# Redesigning a minibinder against a bacterial inorganic pyrophosphatase

The surface this binder covers on bacterial inorganic pyrophosphatase is part loop and part helix, with exposed hydrophobic side chains lying beside charged ones. The binder, 64 residues long, lays two helices across it.

Target sequence: MDFKAFIEIPLNSNIKYEVDEETGELTVDRFLHTAMSYPFNYGYVKGTKGKDDDPLDVCIFSSLPVTPGVVMKCHAIGLLEMEDEGGIDTKIFAVPDKKIDPIFGVWTNIKDVPEIILLRTKHFFDHMKELEPGKWVKTGEFKDAPEAEKEIDASKNK

Starting binder: QSEEERRRERERLFEQYLAAMLDFIAMYYEYYLANGGRLSEKELRNFIRTVAAFIKYLIYLRSQ

The predicted pose of the binder on its target:
């Protein structure tokens, strides 16, 4: 399933960028408290809304970092459910269209992703709030592309 | 955009993908060591496929 992703945070960033909804400007939310950097590009799936009116979050594995503030054609390969101090949170996982990234863009399902990349991703989420008092994240298991596609479809038809 | 600017962009892109491939190889080797010097058949296949794709694309960039 193809979709457009808006990129907020590039691969390898130690800065959390965020779009300010009032001004439309891409802003710096904060520097990460840990020494880690993002192991993927991060943003949201355009044209989606959840019950809280926020679009679905997406993590995009790519060969190169993607400039924040741009839109990129992607396809879903899986999802990851996690829990934090505020409840259940779900992240869509994707790769760029293969015309954009002919190395990673050929992956069609989470099982195509090298295991070390998935392990680094779970480690990142499990530890990213570790230095913030009262905050935590616990990841579950990756689910496959059909599960991600179902989640995206459910969010489009609201 | 001048021909020289286009040539510089192609060279930069080639160097970026080369660096990305080398980083991927290094990450996989460290994983292999941490995994008791083992890779499953699937992990080995994914490694080889990914490196081959990088090399194919690097060759393509040189042919432009």
């Amino acid at each position: 399933m193809d979709f457009k992703a808006f990129i907020e945070i590039p691969l390898n960033s130690n800065i959390k960028y965020e779009v300010d909804e009032e001004t439309g400007e891409l802003t710096v939310d904060r520097f990460l408290h840990t020494a880690m950097s993002y192991p993927f590009n991060y943003g949201y799936v355009k044209g989606t809304k959840g019950k809280d009116d926020d679009p679905l979050d997406v993590c995009i594995f790519s060969s190169l970092p993607v400039t924040p503030g741009v839109v990129m054609k992607c396809h879903a390969i899986g999802l990851l459910e996690m829990e934090d101090e505020g409840g259940i949170d779900t992240k869509i996982f994707a790769v760029p269209d293969k015309k954009i990234d002919p190395i990673f863009g050929v992956w069609t399902n989470i099982k195509d992703v090298p295991e070390i990349i998935l392990l680094r991703t779970k480690h990142f989420f499990d530890h990213m709030k570790e230095l913030e008092p009262g905050k935590w994240v616990k990841t579950g298991e990756f689910k496959d592309a059909p599960e991600a596609e179902k989640e995206i479809d459910a969010s489009k038809n609201k | 955009q001048s021909e020289e600017e286009r040539r510089r962009e192609r060279e930069r892109l080639f160097e970026q993908y080369l660096a990305a491939m080398l980083d991927f190889i290094a990450m996989y080797y460290e994983y292999y060591l941490a995994n008791g010097g083992r890779l499953s058949e699937k992990e080995l296949r994914n490694f080889i496929r990914t490196v081959a794709a990088f090399i194919k694309y690097l060759i393509y960039l040189r042919s432009q």

Every structure and outcome here comes from prediction, with no binding measured. Each design is built on and compared with the parent, the best design so far. Changes are always to the binder, and the residues they touch belong to the target.

## F24V and M27V

On the binder's first helix, Phe24 rests on the target's Pro114, and Met27 on Ile116, Ile117 and Arg120. With valine at both positions, the design is predicted to bind far more weakly. It has no reliable placement on the target, perhaps because valine is too short to reach this patch.

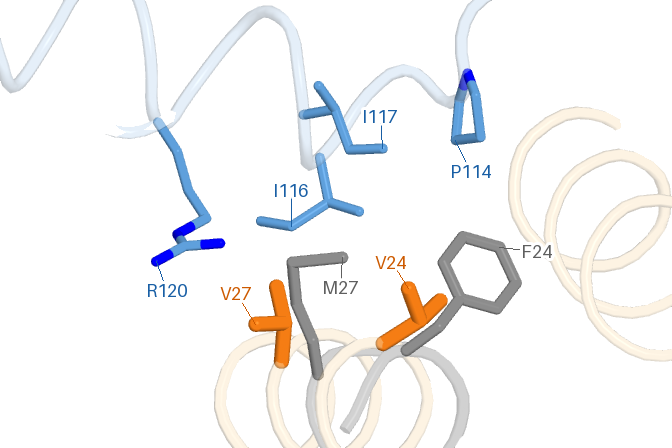
F24V and M27V beside Pro114, Ile116, Ile117 and Arg120, with old side chains in gray, new ones in orange and target residues in blue. Each close-up shows one of several predicted models, with close polar atoms joined by dashes; a bond that most other predictions lack is treated as absent in the text.

## F24L and M27G

The same two residues, covering Pro114 and the isoleucine pair, become leucine and glycine. Predicted binding is much weaker, and the binder's position is uncertain. Leucine keeps some hydrophobic bulk, but glycine has no side chain and favors helices poorly, so lost packing is again plausible.

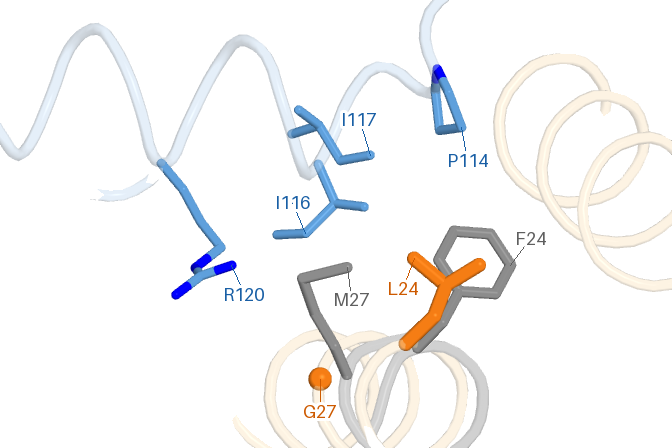
F24L and M27G with the target's Pro114, Ile116, Ile117 and Arg120.

## R49V and A53Y

On the second helix, Arg49 grazes the target's Asp112 and Ala53 sits against Ile103. Predicted binding is essentially unchanged, and the parent stays. Val49 makes no lasting contact, while Tyr53 reaches both Ile103 and Val106. A gain and a loss may cancel, or neither may matter much.

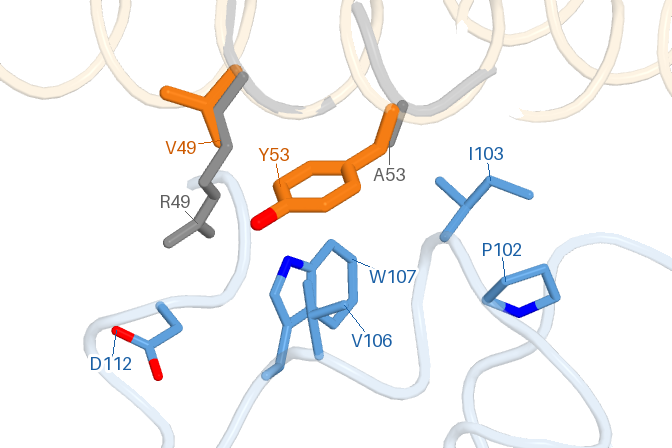
R49V and A53Y near the target's Ile103, Val106 and Asp112.

## Y31V and Y57W

Tyr31, on the first helix, covers the target's Ile116 and Leu119; Tyr57, on the second, covers Pro102 and Ile103. These changes are expected to reduce affinity. Trp57 keeps both partners, but Val31 loses Leu119, making the shorter side chain the likelier cause.

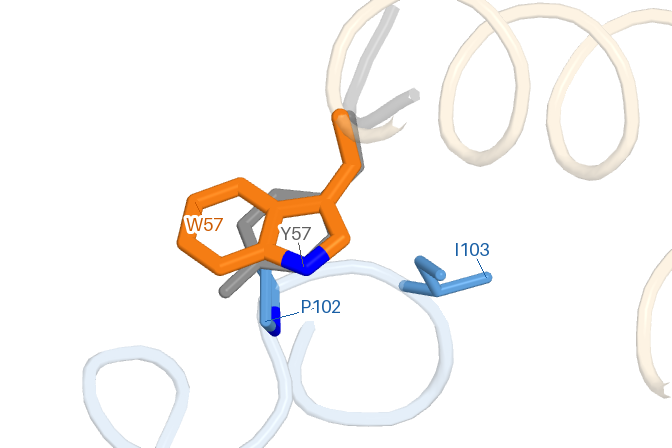
Y57W against the target's Pro102 and Ile103.

## Y17R and F54R

Tyr17 and Phe54 converge from different helices on the target's Ser63 and Ile103, with Tyr17 also touching Leu64 and Phe54 touching Phe104. The predicted effect of two arginines is strongly negative. No dependable binding mode emerges, probably because charged groups replace rings on a largely nonpolar surface.

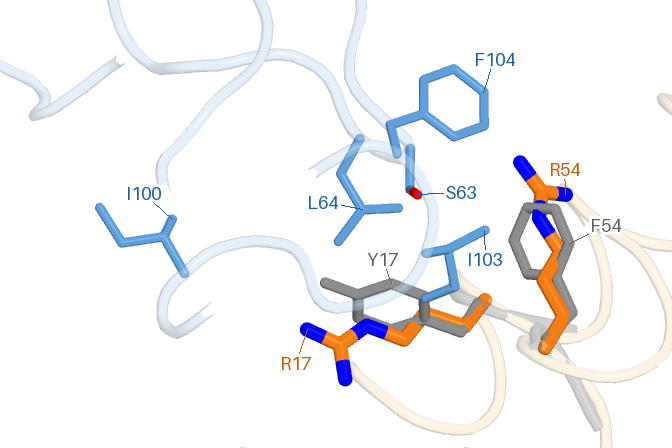
Y17R and F54R, overlaid on the parent's pose, near Ser63, Leu64, Ile103 and Phe104.

## Y28M and F54H

Tyr28 lies on the target's Pro114 and Ile116, and Phe54 on Ser63, Ile103 and Phe104. This design is predicted to bind much worse, with no convincing docked arrangement. Histidine is smaller and more polar than phenylalanine and may cover the loops poorly, though Met28 could also contribute.

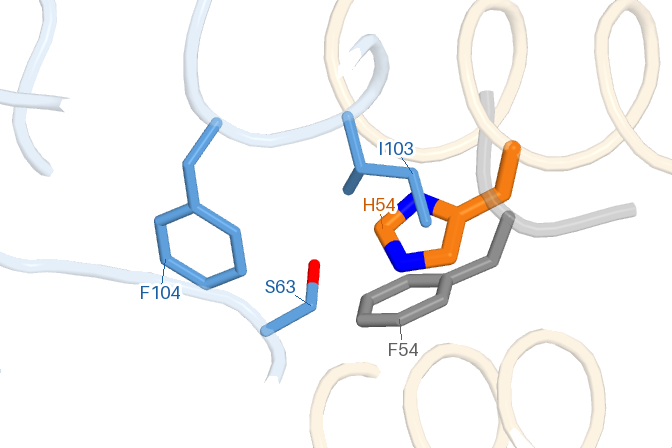
F54H with the target's Ser63, Ile103 and Phe104.

## E43A and A53I

Both positions are on the second helix, where Glu43 brushes the target's Glu115 and Ala53 meets Ile103. A large drop in affinity is expected, and the binder cannot be placed with confidence. Tyrosine fitted at 53, so size alone is an unlikely explanation. Isoleucine's branching near the backbone, or the loss of a polar group at 43, may be responsible.

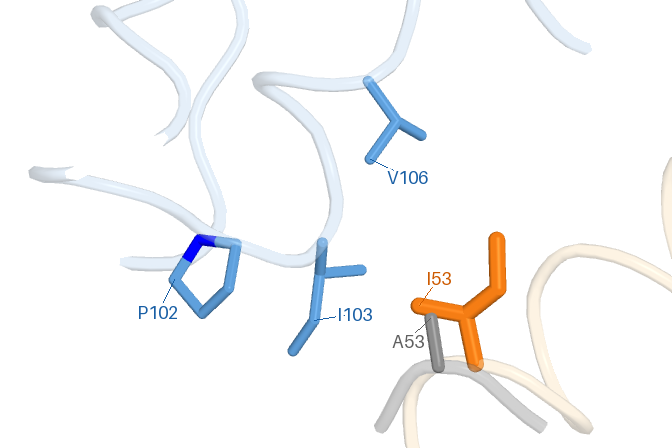
A53I beside the target's Pro102, Ile103 and Val106.

## T50M and F54E

Thr50 lightly touches the target's Ile103, Phe104, Trp107 and Pro114, one turn from Phe54 and its loop contacts. Predicted binding is far weaker, leaving the complex poorly defined. Glutamate would put a charge against Ile103 and Phe104, and methionine may crowd its surroundings.

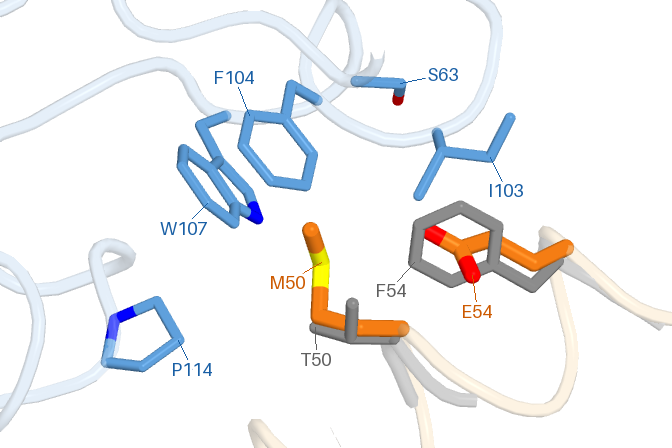
T50M and F54E, overlaid on the parent's pose, among Ser63, Ile103, Phe104, Trp107 and Pro114.

## A53G and F54W

The neighbors Ala53 and Phe54 both contact the target's Ile103. Shrinking one and enlarging the other has a large negative predicted effect, and no trustworthy pose results. Tryptophan's double ring may be too wide here, or glycine may loosen the helix.

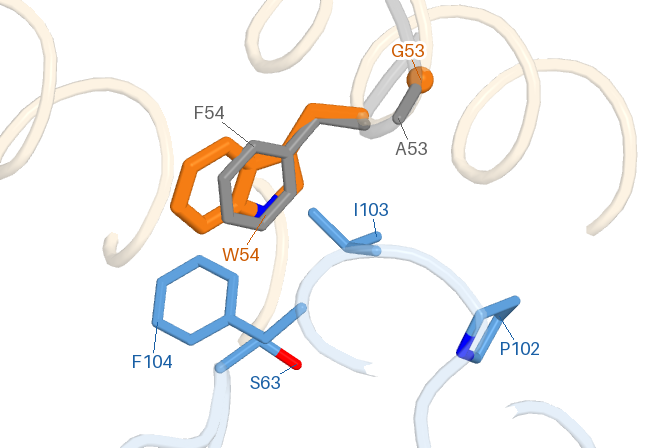
A53G and F54W near the target's Ser63, Pro102, Ile103 and Phe104.

## Y17V and T50Y

Tyr17 spans the target's Ser63, Leu64 and Ile103, while Thr50 skims the residues around Phe104. The design is predicted to bind much more weakly, and where it would sit is unclear. Valine likely gives up loop coverage, and tyrosine, like methionine, may be too large for position 50.

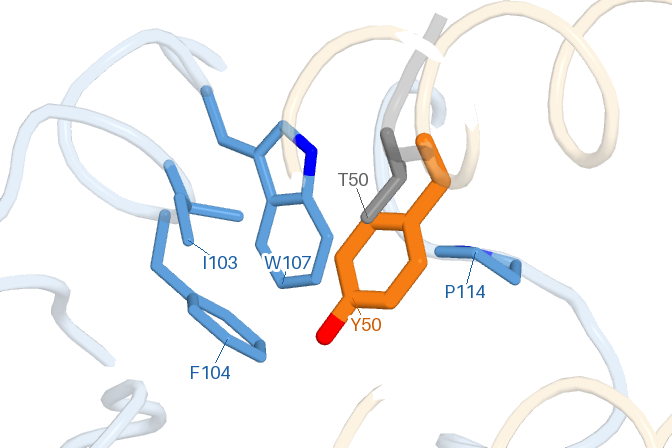
T50Y among the target's Ile103, Phe104, Trp107 and Pro114.

## E43D and F54Y

Glu43, in faint contact with the target's Glu115, is shortened by one carbon. Phe54, over Ser63, Ile103 and Phe104, gains a hydroxyl. This design is predicted to bind more tightly and becomes the parent.

Asp43 hydrogen-bonds to the backbone of Glu115. Tyr54 hydrogen-bonds to Ser63 and keeps Ile103, though Phe104 drops from its contacts, and the binder's Ala20 now meets Ser63. Tyrosine preserves the six-membered ring that the other replacements at 54 abandoned, which may explain its fit. Either new bond could account for the gain.

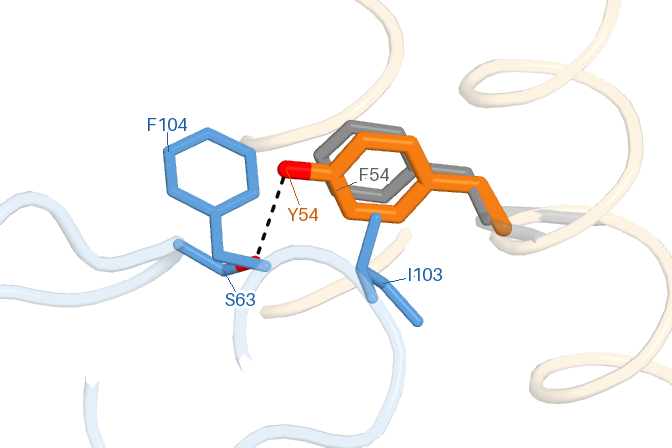
F54Y with the target's Ser63, Ile103 and Phe104.

## L39V and K42R

Leu39, in the binder's loop, has no consistent target contact. Lys42, on the second helix, leans on the target's Lys111 and hydrogen-bonds to its backbone. The pair is expected to enhance affinity, and both changes carry forward.

Val39 stays off the target, and Arg42 only grazes Lys111. The binder's Asn46 takes over the backbone bond and contacts Asp112, while Asp43 settles against Glu115. Ala20 loses Ser63, Met27 loses Ile117 and Tyr28 loses Pro114. The benefit may come from a shift in how the second helix sits.

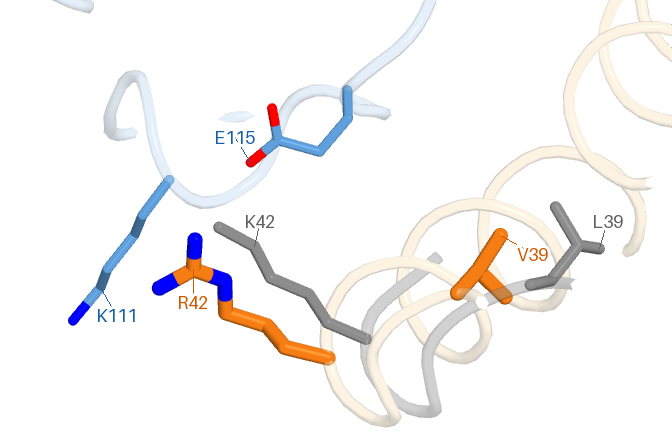
L39V and K42R with the target's Lys111 and Glu115.

## Q16E and A20I

On the first helix, Gln16 rests on the target's Leu64, and Ala20 just reaches Ser63 and Leu64. The design is predicted to bind far worse. Both new residues keep those contacts, but the binder's Tyr54 loses its packing against Ser63. Isoleucine may crowd that corner, or a charge may suit Leu64 poorly; the contacts alone hardly explain so large an effect.

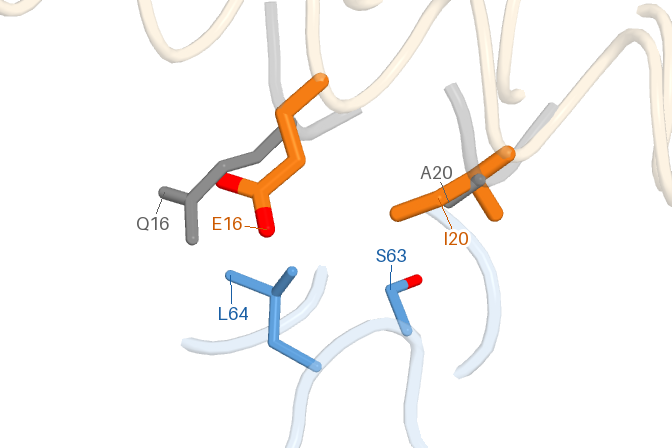
Q16E and A20I beside the target's Ser63 and Leu64.

## R38N and A52D

Neither Arg38 in the loop nor Ala52 on the second helix touches the target consistently. Predicted binding is stronger, making this the new parent. Asn38 and Asp52 also stay clear of the target, although the binder's Met27 regains Ile117. The contacts offer little explanation, and the effect may be indirect, through the binder's shape or charge.

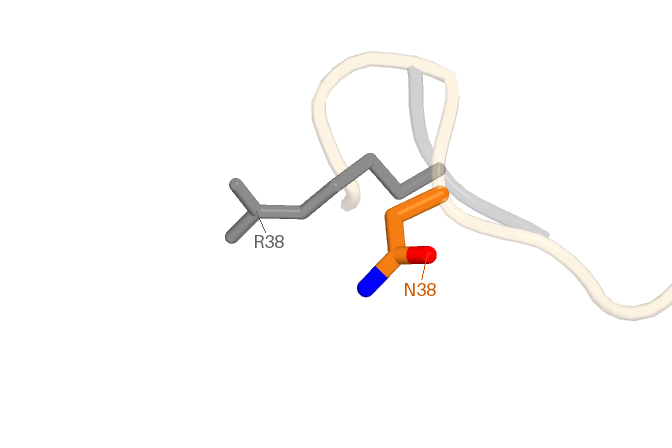
R38N, with no target residue close enough to be drawn.

## Y28L and R49K

In this parent, Tyr28 makes only glancing contact with the target's Ile116, while Arg49 lies against Asp112 and hydrogen-bonds to its backbone. The predicted effect is negative. Leu28 contacts Pro114 and Ile116, but Lys49 lets go of the target, and the binder's Asp43 replaces Asn46 on Pro114. Arginine's bond, absent when R49V was tried, may now matter more than the added packing.

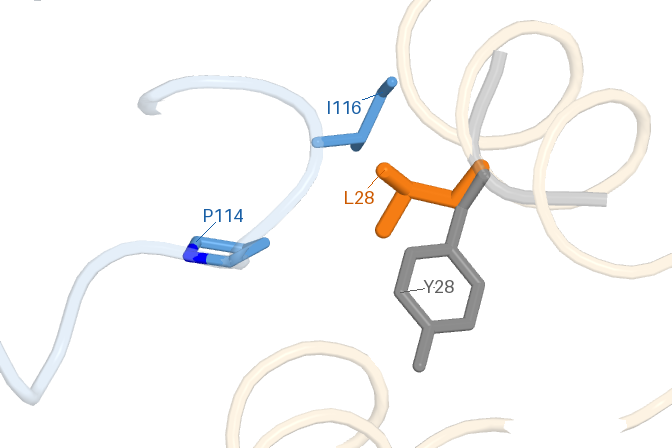
Y28L against the target's Pro114 and Ile116.

## M27Y and Y28I

Met27 reaches the target's Ile116, Ile117 and Arg120, with Tyr28 at the edge of Ile116. These changes are expected to reduce affinity sharply. Tyr27 keeps Ile116 and Arg120 but cedes Ile117 to Ile28. The binder's Phe24 gains Phe104, Arg49 bonds to the Val106 backbone, and Asp43 again replaces Asn46 on Pro114. This rearrangement suggests that a rigid ring fits less well than flexible methionine, though Ile28 may share the blame.

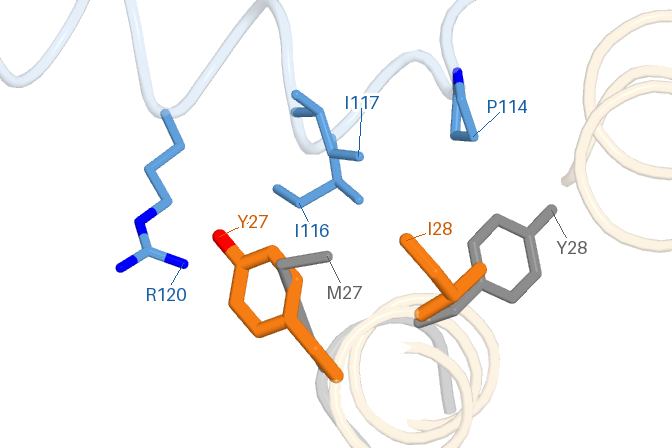
M27Y and Y28I with the target's Pro114, Ile116, Ile117 and Arg120.

## The resulting design

The best design carries E43D, F54Y, L39V, K42R, R38N and A52D. It is predicted to bind far more tightly than the starting binder, with a confidently modelled interface.

Final binder: QSEEERRRERERLFEQYLAAMLDFIAMYYEYYLANGGNVSERDLRNFIRTVDAYIKYLIYLRSQ

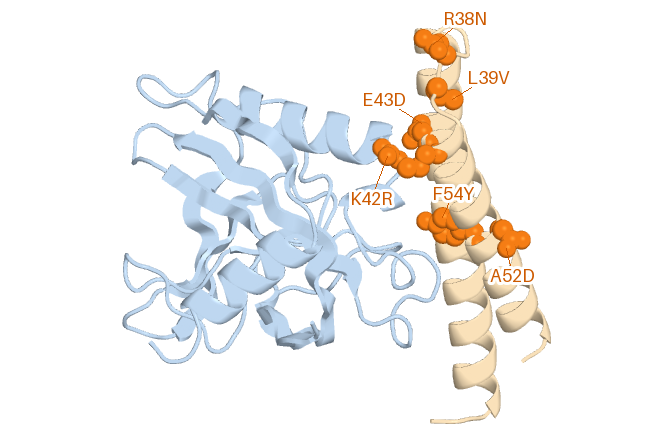
The final complex, with the target in pale blue, the binder in pale orange and changed side chains as orange spheres.

## What this target wants

The predictions favor hydrophobic cover over two patches. On the target's loops, the binder's Tyr17, Tyr54 and Tyr57 surround Ile103, with Gln16 on Leu64 and a compact Thr50 on Phe104. Tyr54's hydrogen bond to Ser63 is absent from the final model, but its ring packing remains. Along the target's Pro114 to Arg120, the predictions favor long or aromatic side chains: the binder's Phe24, Met27 and Tyr31.

Polar side chains complete the modelled interface by bonding to the target's backbone: Asp43 to Glu115, Asn46 to Lys111 and Asp112, and Arg49 to Asp112.

Because every change came in a pair, warnings about single positions are inferences. The predictions argue against shrinking binder positions 17, 24, 27 or 31, placing charges on the hydrophobic loops, enlarging 20 or 50, or straying from phenylalanine or tyrosine at 54.